# Design review: a minibinder for ciliary neurotrophic factor

The target was ciliary neurotrophic factor from Pleuronectidae.

Target sequence: MDFKLWELLRHCVLVYMILELQWRPVVSAPEEHKSCSDLLSTISLSKLLHHEAKDLLKHYITFHGPRSNSSTEDVPDSTVSGVNVSEKLQDVYVKNELFRLHVLKVVQHHSEIFLNKEPVVGPLSRVKDRLLYHSIKVKHLLAGFFPDVPLPSKPALPRLTAGHTYAKKEYGWLVLVRLRDWEEHVLQLLEEMKNMCGQQRLKRLLHTFNSLL

Starting binder sequence: MAELERRIDEAEDEDNRILDAGLDIDDELDDEDDIDAHLEEAFREQRPIMMRLIDLHYELDAAQ

A model of the two together, with the target as the first chain:
């Protein structure tokens, strides 16, 4: 009788802990709470940046006409590289800066060849600035979630070879297409990282459960 | 350095409040015009704080 009552109490506590994990986060240490809060705000920033990148590409195509993939410039691919989350965040930190430098080149091309009044230059500049801020947020995520992992070096400035207007339009199109896809993949990584905050919560609940025994 | 870190913390708290309030409902918005208007408000509110945070982080890096 008493043994069956103890087993029922154990099962009720386990069920309660599982429901708490699904329902609300458990209050954690201040450093862990800040890292997970930073992750959520970085996800929000990535949603804004992805929307901006999609909208910018629409305006670019409307203004310059449809483009083909004929650029010969070395534009970064849209894939997040790495075998684990920490290496992937390192790649995001580096490649965000690469994309920002390419966007800056696109701004320069438009300022030098096209009138500054076109509706594309404003959105380009806003995306450039938001990429910089996004890289700062990623730096903080690295420091918070993986304090022993080094911050990678900033990439070199891109070297561009094409000089004529048509090639610069094709280059700008490729940068913006790949930036849109890049921000989608970065957002997917950040959404996956939310599981790390759930796992920390489970770890704390199990620690609390063990201390009740 | 402690004052600079405090300014960063204060600005980040304000940034997080604006991001949370401005972007929290976009999963329920189906109309692209409503999504665009909601995001444009978030752009306008967040930008000055973002630019200040960029400057503060550059100052912190220079001090180290």
């Amino acid at each position: 009788m008493d043994f069956k009552l103890w087993e029922l109490l154990r099962h009720c506590v386990l069920v309660y802990m599982i429901l708490e994990l699904q329902w609300r986060p458990v209050v954690s240490a201040p450093e862990e709470h800040k890292s997970c809060s930073d992750l959520l705000s970085t996800i929000s920033l990535s949603k804004l940046l992805h929307h901006e990148a999609k909208d910018l590409l629409k305006h670019y195509i409307t203004f310059h006409g449809p483009r083909s993939n004929s650029s010969t410039e070395d534009v970064p691919d849209s894939t997040v590289s790495g075998v684990n989350v920490s290496e992937k965040l390192q790649d995001v930190y580096v490649k965000n800066e690469l994309f920002r430098l390419h966007v800056l080149k696109v701004v320069q091309h438009h300022s030098e060849i096209f009138l500054n009044k076109e509706p594309v230059v404003g959105p380009l500049s806003r995306v450039k600035d938001r990429l910089l801020y996004h890289s700062i947020k990623v730096k903080h995520l690295l420091a918070g979630f993986f304090p022993d992992v080094p911050l990678p070096s900033k990439p070199a400035l891109p070297r561009l070879t094409a000089g004529h207007t048509y090639a610069k339009k094709e280059y700008g199109w490729l940068v913006l297409v790949r930036l849109r896809d890049w921000e989608e993949h970065v957002l997917q990584l950040l959404e996956e990282m939310k599981n790390m905050c759930g796992q920390q919560r489970l770890k704390r609940l199990l620690h609390t459960f063990n201390s009740l025994l | 350095m402690a004052e600079l870190e405090r300014r960063i913390d204060e600005a980040e708290d304000e940034d997080n409040r604006i991001l949370d309030a401005g972007l929290d409902i976009d999963d329920e918005l189906d109309d692209e015009d409503d999504i665009d208007a909601h995001l444009e408000e978030a752009f306008r509110e967040q930008r000055p704080i973002m630019m200040r945070l960029i400057d503060l982080h550059y100052e912190l890096d220079a001090a180290q």

All structures and outcomes described here were predicted by computation, and none was checked by experiment.

## Trial 1: M50N

Applied to the starting design, which served as the first template, M50N was predicted to disfavor binding. Met50, on the binder's second helix, had rested against target Asp129, Arg130 and Tyr133. With the shorter, polar asparagine, the binder could not be placed reliably on the target, perhaps because this patch needed methionine's nonpolar reach. The template kept Met50.

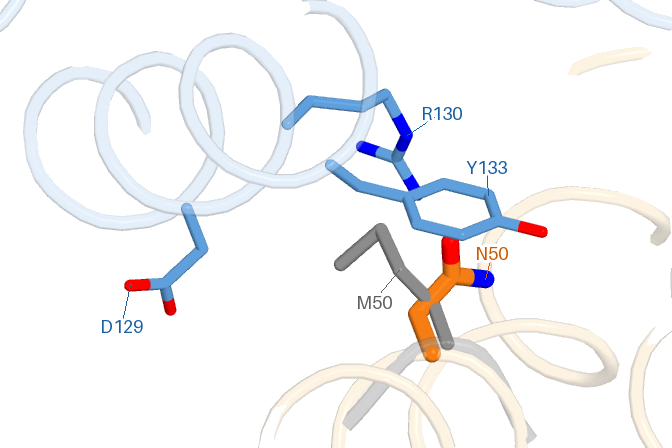
M50N overlaid on the template's pose, with the old side chain in gray, the new one in orange and target Asp129, Arg130 and Tyr133 in blue. Throughout, dashed lines are the polar contacts of just the one model drawn; the text counts only contacts that most of the models share.

## Trial 2: M50R

With M50R engineered in, the binder was modelled as a far looser partner. Arginine had the length to replace methionine, but would have brought a positive charge close to target Arg130 as well as Asp129. Burying that charge may have been costly, although no dependable complex emerged to show it. The mutation was dropped.

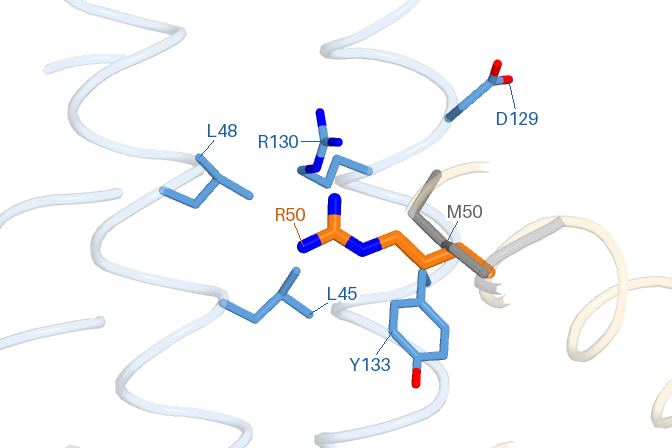
M50R overlaid on the template's pose, with target Leu45, Leu48, Asp129, Arg130 and Tyr133.

## Trial 3: M50Y

In silico, the M50Y variant's affinity declined relative to the template. Its position on the target was uncertain, so its contacts could not be read. A rigid ring may have fitted less easily than flexible methionine among target Asp129, Arg130 and Tyr133. The template stayed as it was.

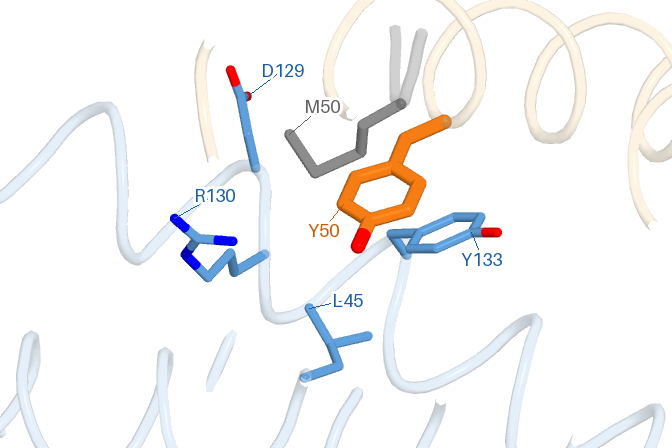
M50Y with target Leu45, Asp129, Arg130 and Tyr133.

## Trial 4: L53F

On the template, L53F strongly disfavored predicted binding. Binder Leu53, about a helical turn beyond Met50, had leaned on target Tyr133. The variant gave no trustworthy binding mode. Because phenylalanine is also hydrophobic, size or shape was the likelier problem, and leucine was retained.

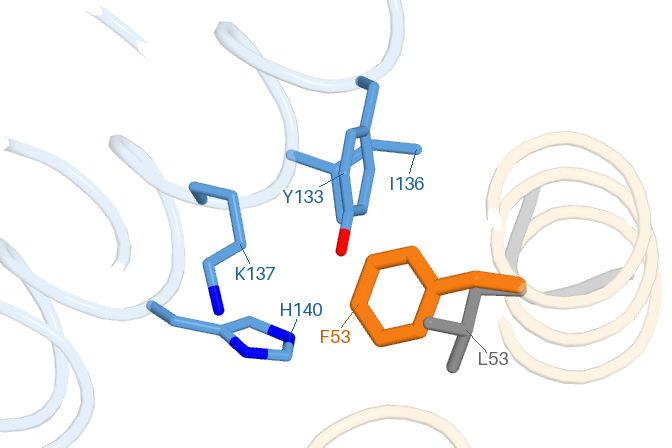
L53F with target Tyr133, Ile136, Lys137 and His140.

## Trial 5: I54Y

Introducing I54Y made the binder a much looser partner in the prediction. Ile54, also on the binder's second helix, had sat on a hydrophobic patch formed by target Leu132, Tyr133 and Ile136. Tyrosine's bulk and hydroxyl may have been hard to accommodate there, but the complex was too uncertain to confirm this. Isoleucine stayed.

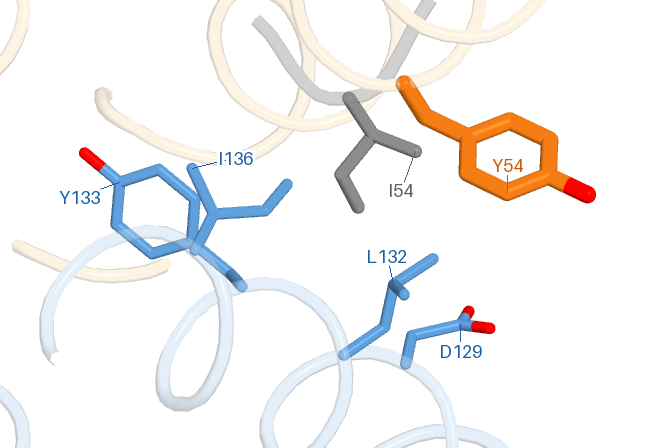
I54Y with target Asp129, Leu132, Tyr133 and Ile136.

## Trial 6: L19P

The L19P variant's computed affinity fell below the template's. Leu19, on the binder's first helix, had touched target Ser44, whereas the variant had no well-defined placement. Proline lacks the backbone amide hydrogen that a helix uses for bonding, so it probably disturbed the helix as well as removing leucine's packing. It was not kept.

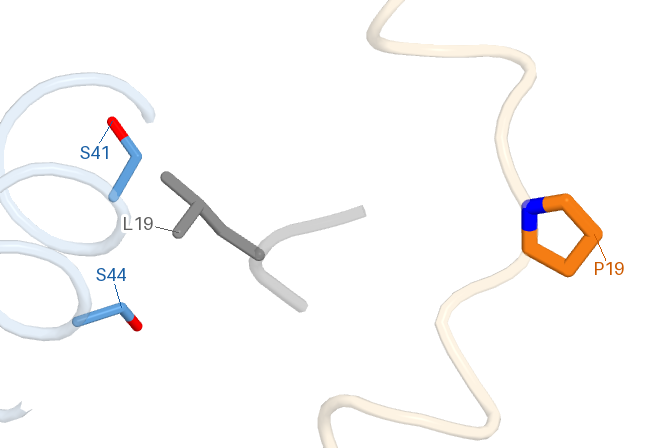
L19P overlaid on the template's pose, with target Ser41 and Ser44.

## Trial 7: M50S

Applied to the template, M50S was predicted to disfavor binding heavily. Serine was probably too small to cover the surface that methionine had occupied on target Asp129, Arg130 and Tyr133, and no reliable arrangement of the two proteins resulted. The starting design remained the template.

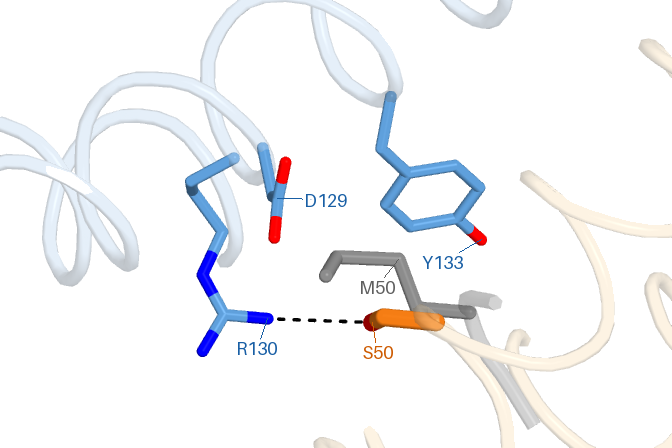
M50S with target Asp129, Arg130 and Tyr133.

## Trial 8: D15Y

With D15Y built in, the binder was modelled as a far tighter partner. Asp15, on its first helix, had touched target Tyr133 and hydrogen-bonded to it. Tyr15 still lay against that residue but bonded to target Arg130 instead. An uncharged ring plausibly suited this partly aromatic surface better than a carboxylate did.

Elsewhere, binder Leu19 reached target Leu45, binder Asp20 hydrogen-bonded to target Ser44, and binder Asp33 formed a salt bridge with target Lys58, while binder Phe43 lost touch with target Glu52. The variant became the template.

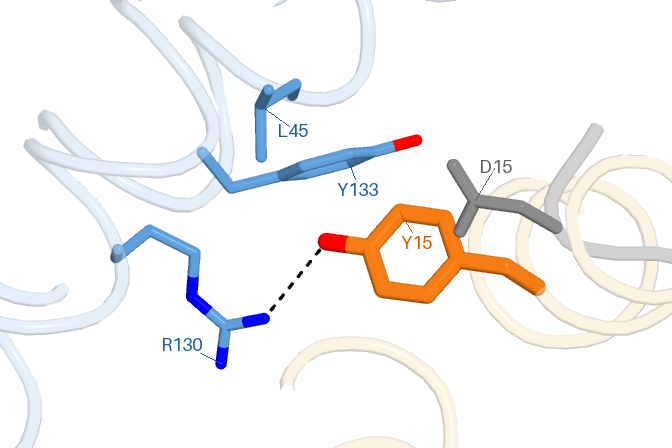
D15Y with target Leu45, Arg130 and Tyr133.

## Trial 9: F43Y

In silico, the F43Y variant's affinity improved over the new template. Phe43, on the binder's second helix, had contacted target Leu48. Tyr43 instead lay along target Arg126 and Asp129 and hydrogen-bonded to the latter, suggesting that the hydroxyl gave the ring a useful polar anchor.

Binder Asp9 and Glu12 also gained salt bridges to target Lys34, and binder Tyr15 reached target Leu45, although binder Asp33 and Asp36 lost their bridges to target Lys58. F43Y joined D15Y in the template.

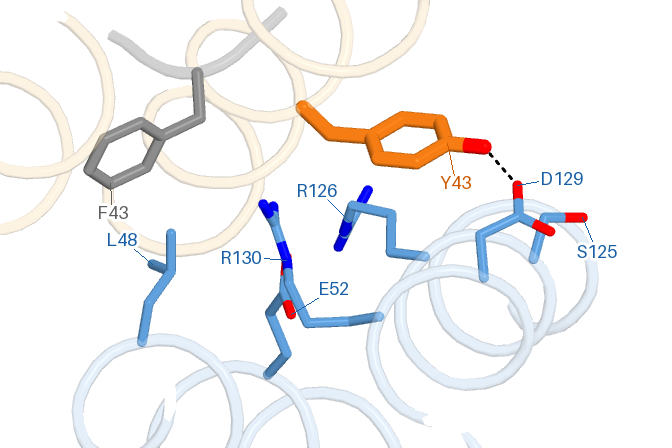
F43Y with target Leu48, Glu52, Ser125, Arg126, Asp129 and Arg130.

## Trial 10: N16T

On this template, N16T disfavored predicted binding. Both side chains only grazed target Ser41 from the binder's first helix, so the direct contact did not explain the result. Binder Glu12 lost its salt bridge to target Lys34, though also its unfavorable closeness to target Asp38, and binder Tyr15 left target Leu45. Beta-branched threonine may have subtly altered the helix. Asparagine was retained.

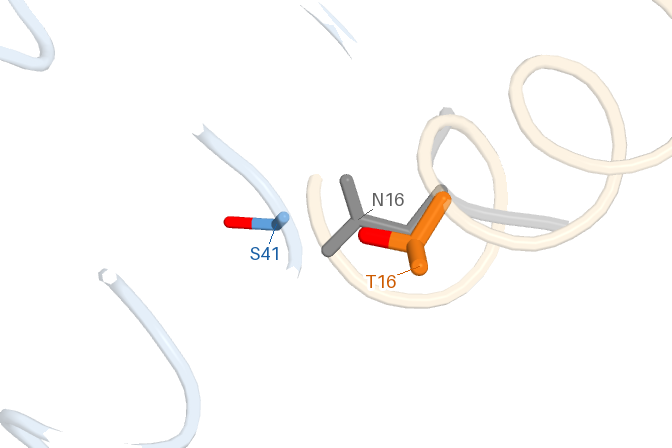
N16T with target Ser41.

## Trial 11: L39E

Engineering in L39E gave the target a far looser predicted partner. Leu39, on the binder's second helix, had nestled against target His51, Glu52 and Asp55. Glutamate still touched His51 and hydrogen-bonded to it, but put a negative charge near Asp55, and repulsion probably outweighed the new bond. Among other shifts, binder Asp36 lost contact with target Asp55 and His59. The template kept leucine.

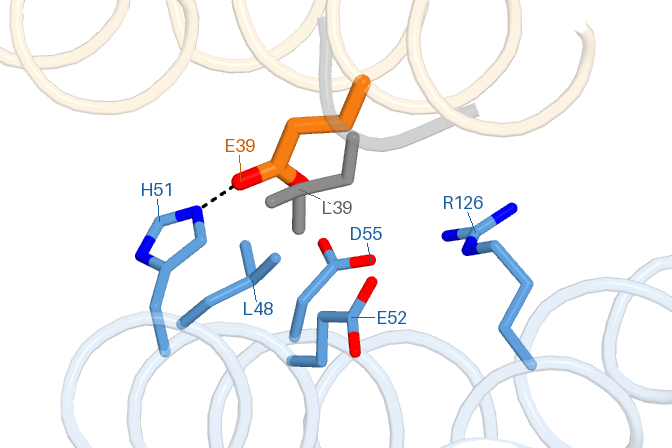
L39E with target Leu48, His51, Glu52, Asp55 and Arg126.

## Trial 12: Y58I

The Y58I variant's computed affinity was about on par with the template's. Tyr58, late in the binder's second helix, had only brushed target Leu132, and isoleucine made no consistent contact. The position appeared to contribute little, and the mutation was not carried forward.

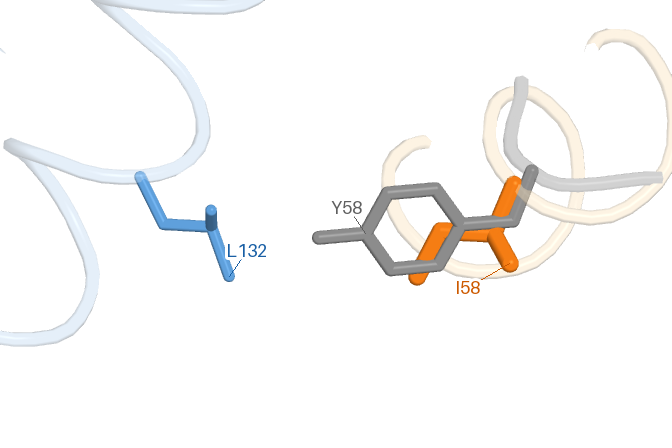
Y58I with target Leu132.

## Trial 13: M50Y

Applied to the template that now carried D15Y and F43Y, M50Y was predicted to disfavor binding strongly. This time the contacts could be read: like methionine, tyrosine lay against target Asp129, Arg130 and Tyr133. However, binder Met51 lost contact with target Asp129, as did binder Tyr15 with target Leu45. The larger ring may have kept its own partners while displacing its neighbors. Methionine stayed.

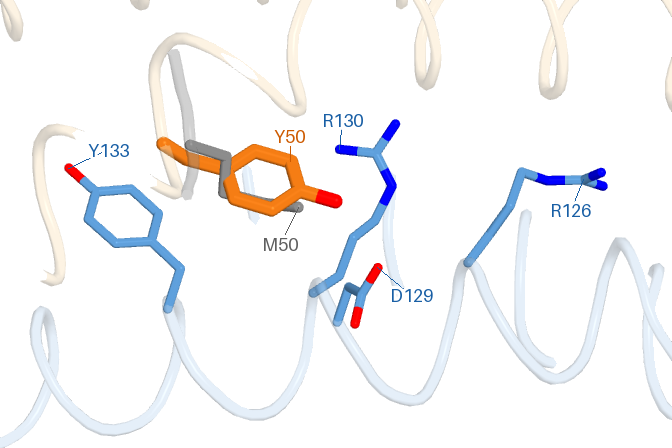
M50Y with target Arg126, Asp129, Arg130 and Tyr133.

## Trial 14: L39A

With L39A, the binder was expected to be a much looser partner. Alanine gave up leucine's packing against target His51, Glu52 and Asp55 and only skimmed target Arg126. Other changes included binder Leu23 parting from target Lys47, and binder Tyr15 from target Leu45. Since alanine added no charge, the result suggested that leucine's nonpolar bulk mattered in itself. The mutation was dropped.

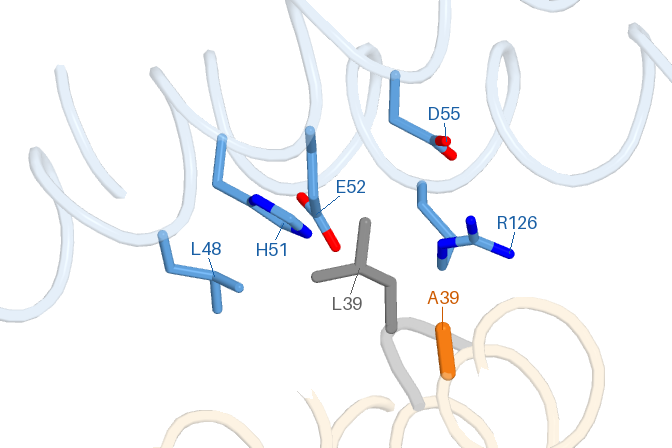
L39A with target Leu48, His51, Glu52, Asp55 and Arg126.

## Trial 15: Y15F

In silico, the Y15F variant's affinity roughly matched the template's. Binder Phe15 preserved the packing against target Leu45 and Tyr133 but lacked the hydrogen bond to target Arg130. This implied that the ring, more than the hydroxyl, accounted for the benefit of D15Y. The template kept Tyr15.

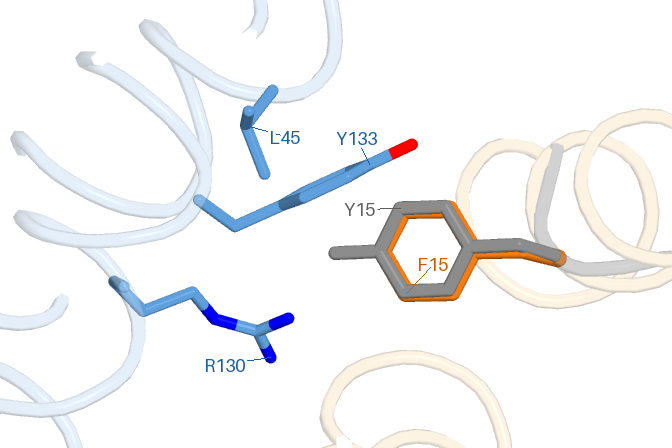
Y15F with target Leu45, Arg130 and Tyr133.

## Trial 16: D26L

Applied to the template, D26L favored predicted binding. Asp26, on the binder's first helix, had made no lasting contact, whereas leucine settled against target His51, plausibly offering that ring a useful nonpolar surface. Binder Asp36 gained a hydrogen bond to target His59 and lost its packing against target Asp55. Binder Glu32 also left target Lys58, and binder Glu40 lost its salt bridge to target Arg126. D26L was carried forward.

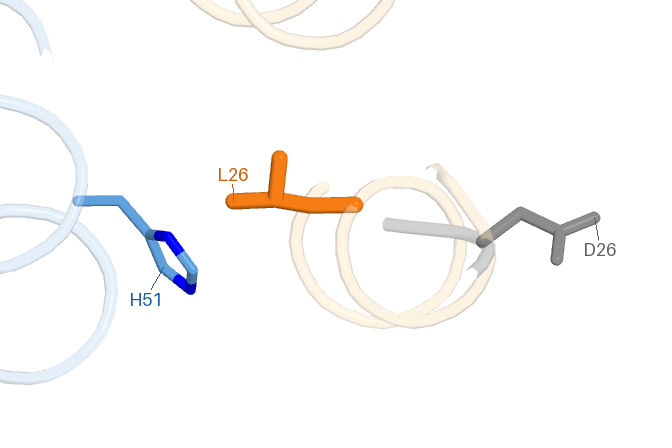
D26L with target His51, the previous binder overlaid on the new pose.

## The best design

The highest-ranked variant combined D15Y, D26L and F43Y. Its predicted binding was far better than the starting design's, and its interface was modelled with confidence.

Final binder sequence: MAELERRIDEAEDEYNRILDAGLDILDELDDEDDIDAHLEEAYREQRPIMMRLIDLHYELDAAQ

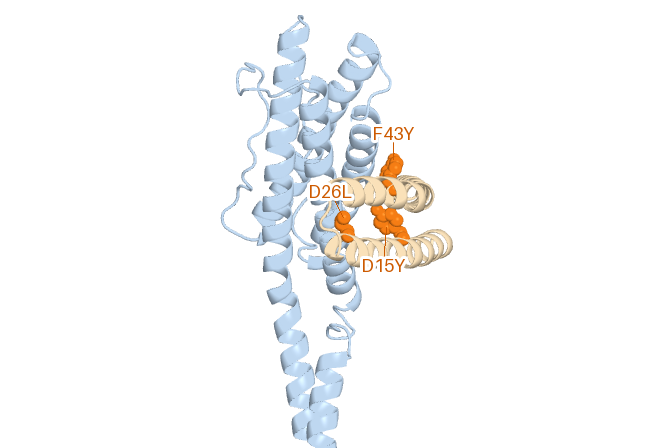
The whole final complex, with the target in pale blue, the binder in pale orange and the side chains changed by D15Y, D26L and F43Y as orange spheres.

## What this target wants from a binder

The predictions favored closely fitted nonpolar packing around target Tyr133, supplied by an aromatic ring at binder position 15 together with Met50, Leu53 and Ile54. Around target His51, they favored leucines at binder positions 26 and 39. At binder position 43 they preferred tyrosine, which could hydrogen-bond to target Asp129.

Binder Leu19 and Leu23 covered target Ser44 and Leu48. Salt bridges, including binder Asp9 and Glu12 to target Lys34, binder Arg47 to target Asp129 and binder Asp61 to target Lys139, also appeared in the model but were not tested directly.

On the binder, the predictions disfavored every replacement tried for Met50, larger aromatic side chains at 53 and 54, alanine or glutamate at 39, proline at 19 and threonine at 16. They tolerated losing the hydroxyl at 15 or the ring at 58. Overall, they favored preserving the existing aliphatic contacts and adding nonpolar surface where aspartates at 15 and 26 had offered little.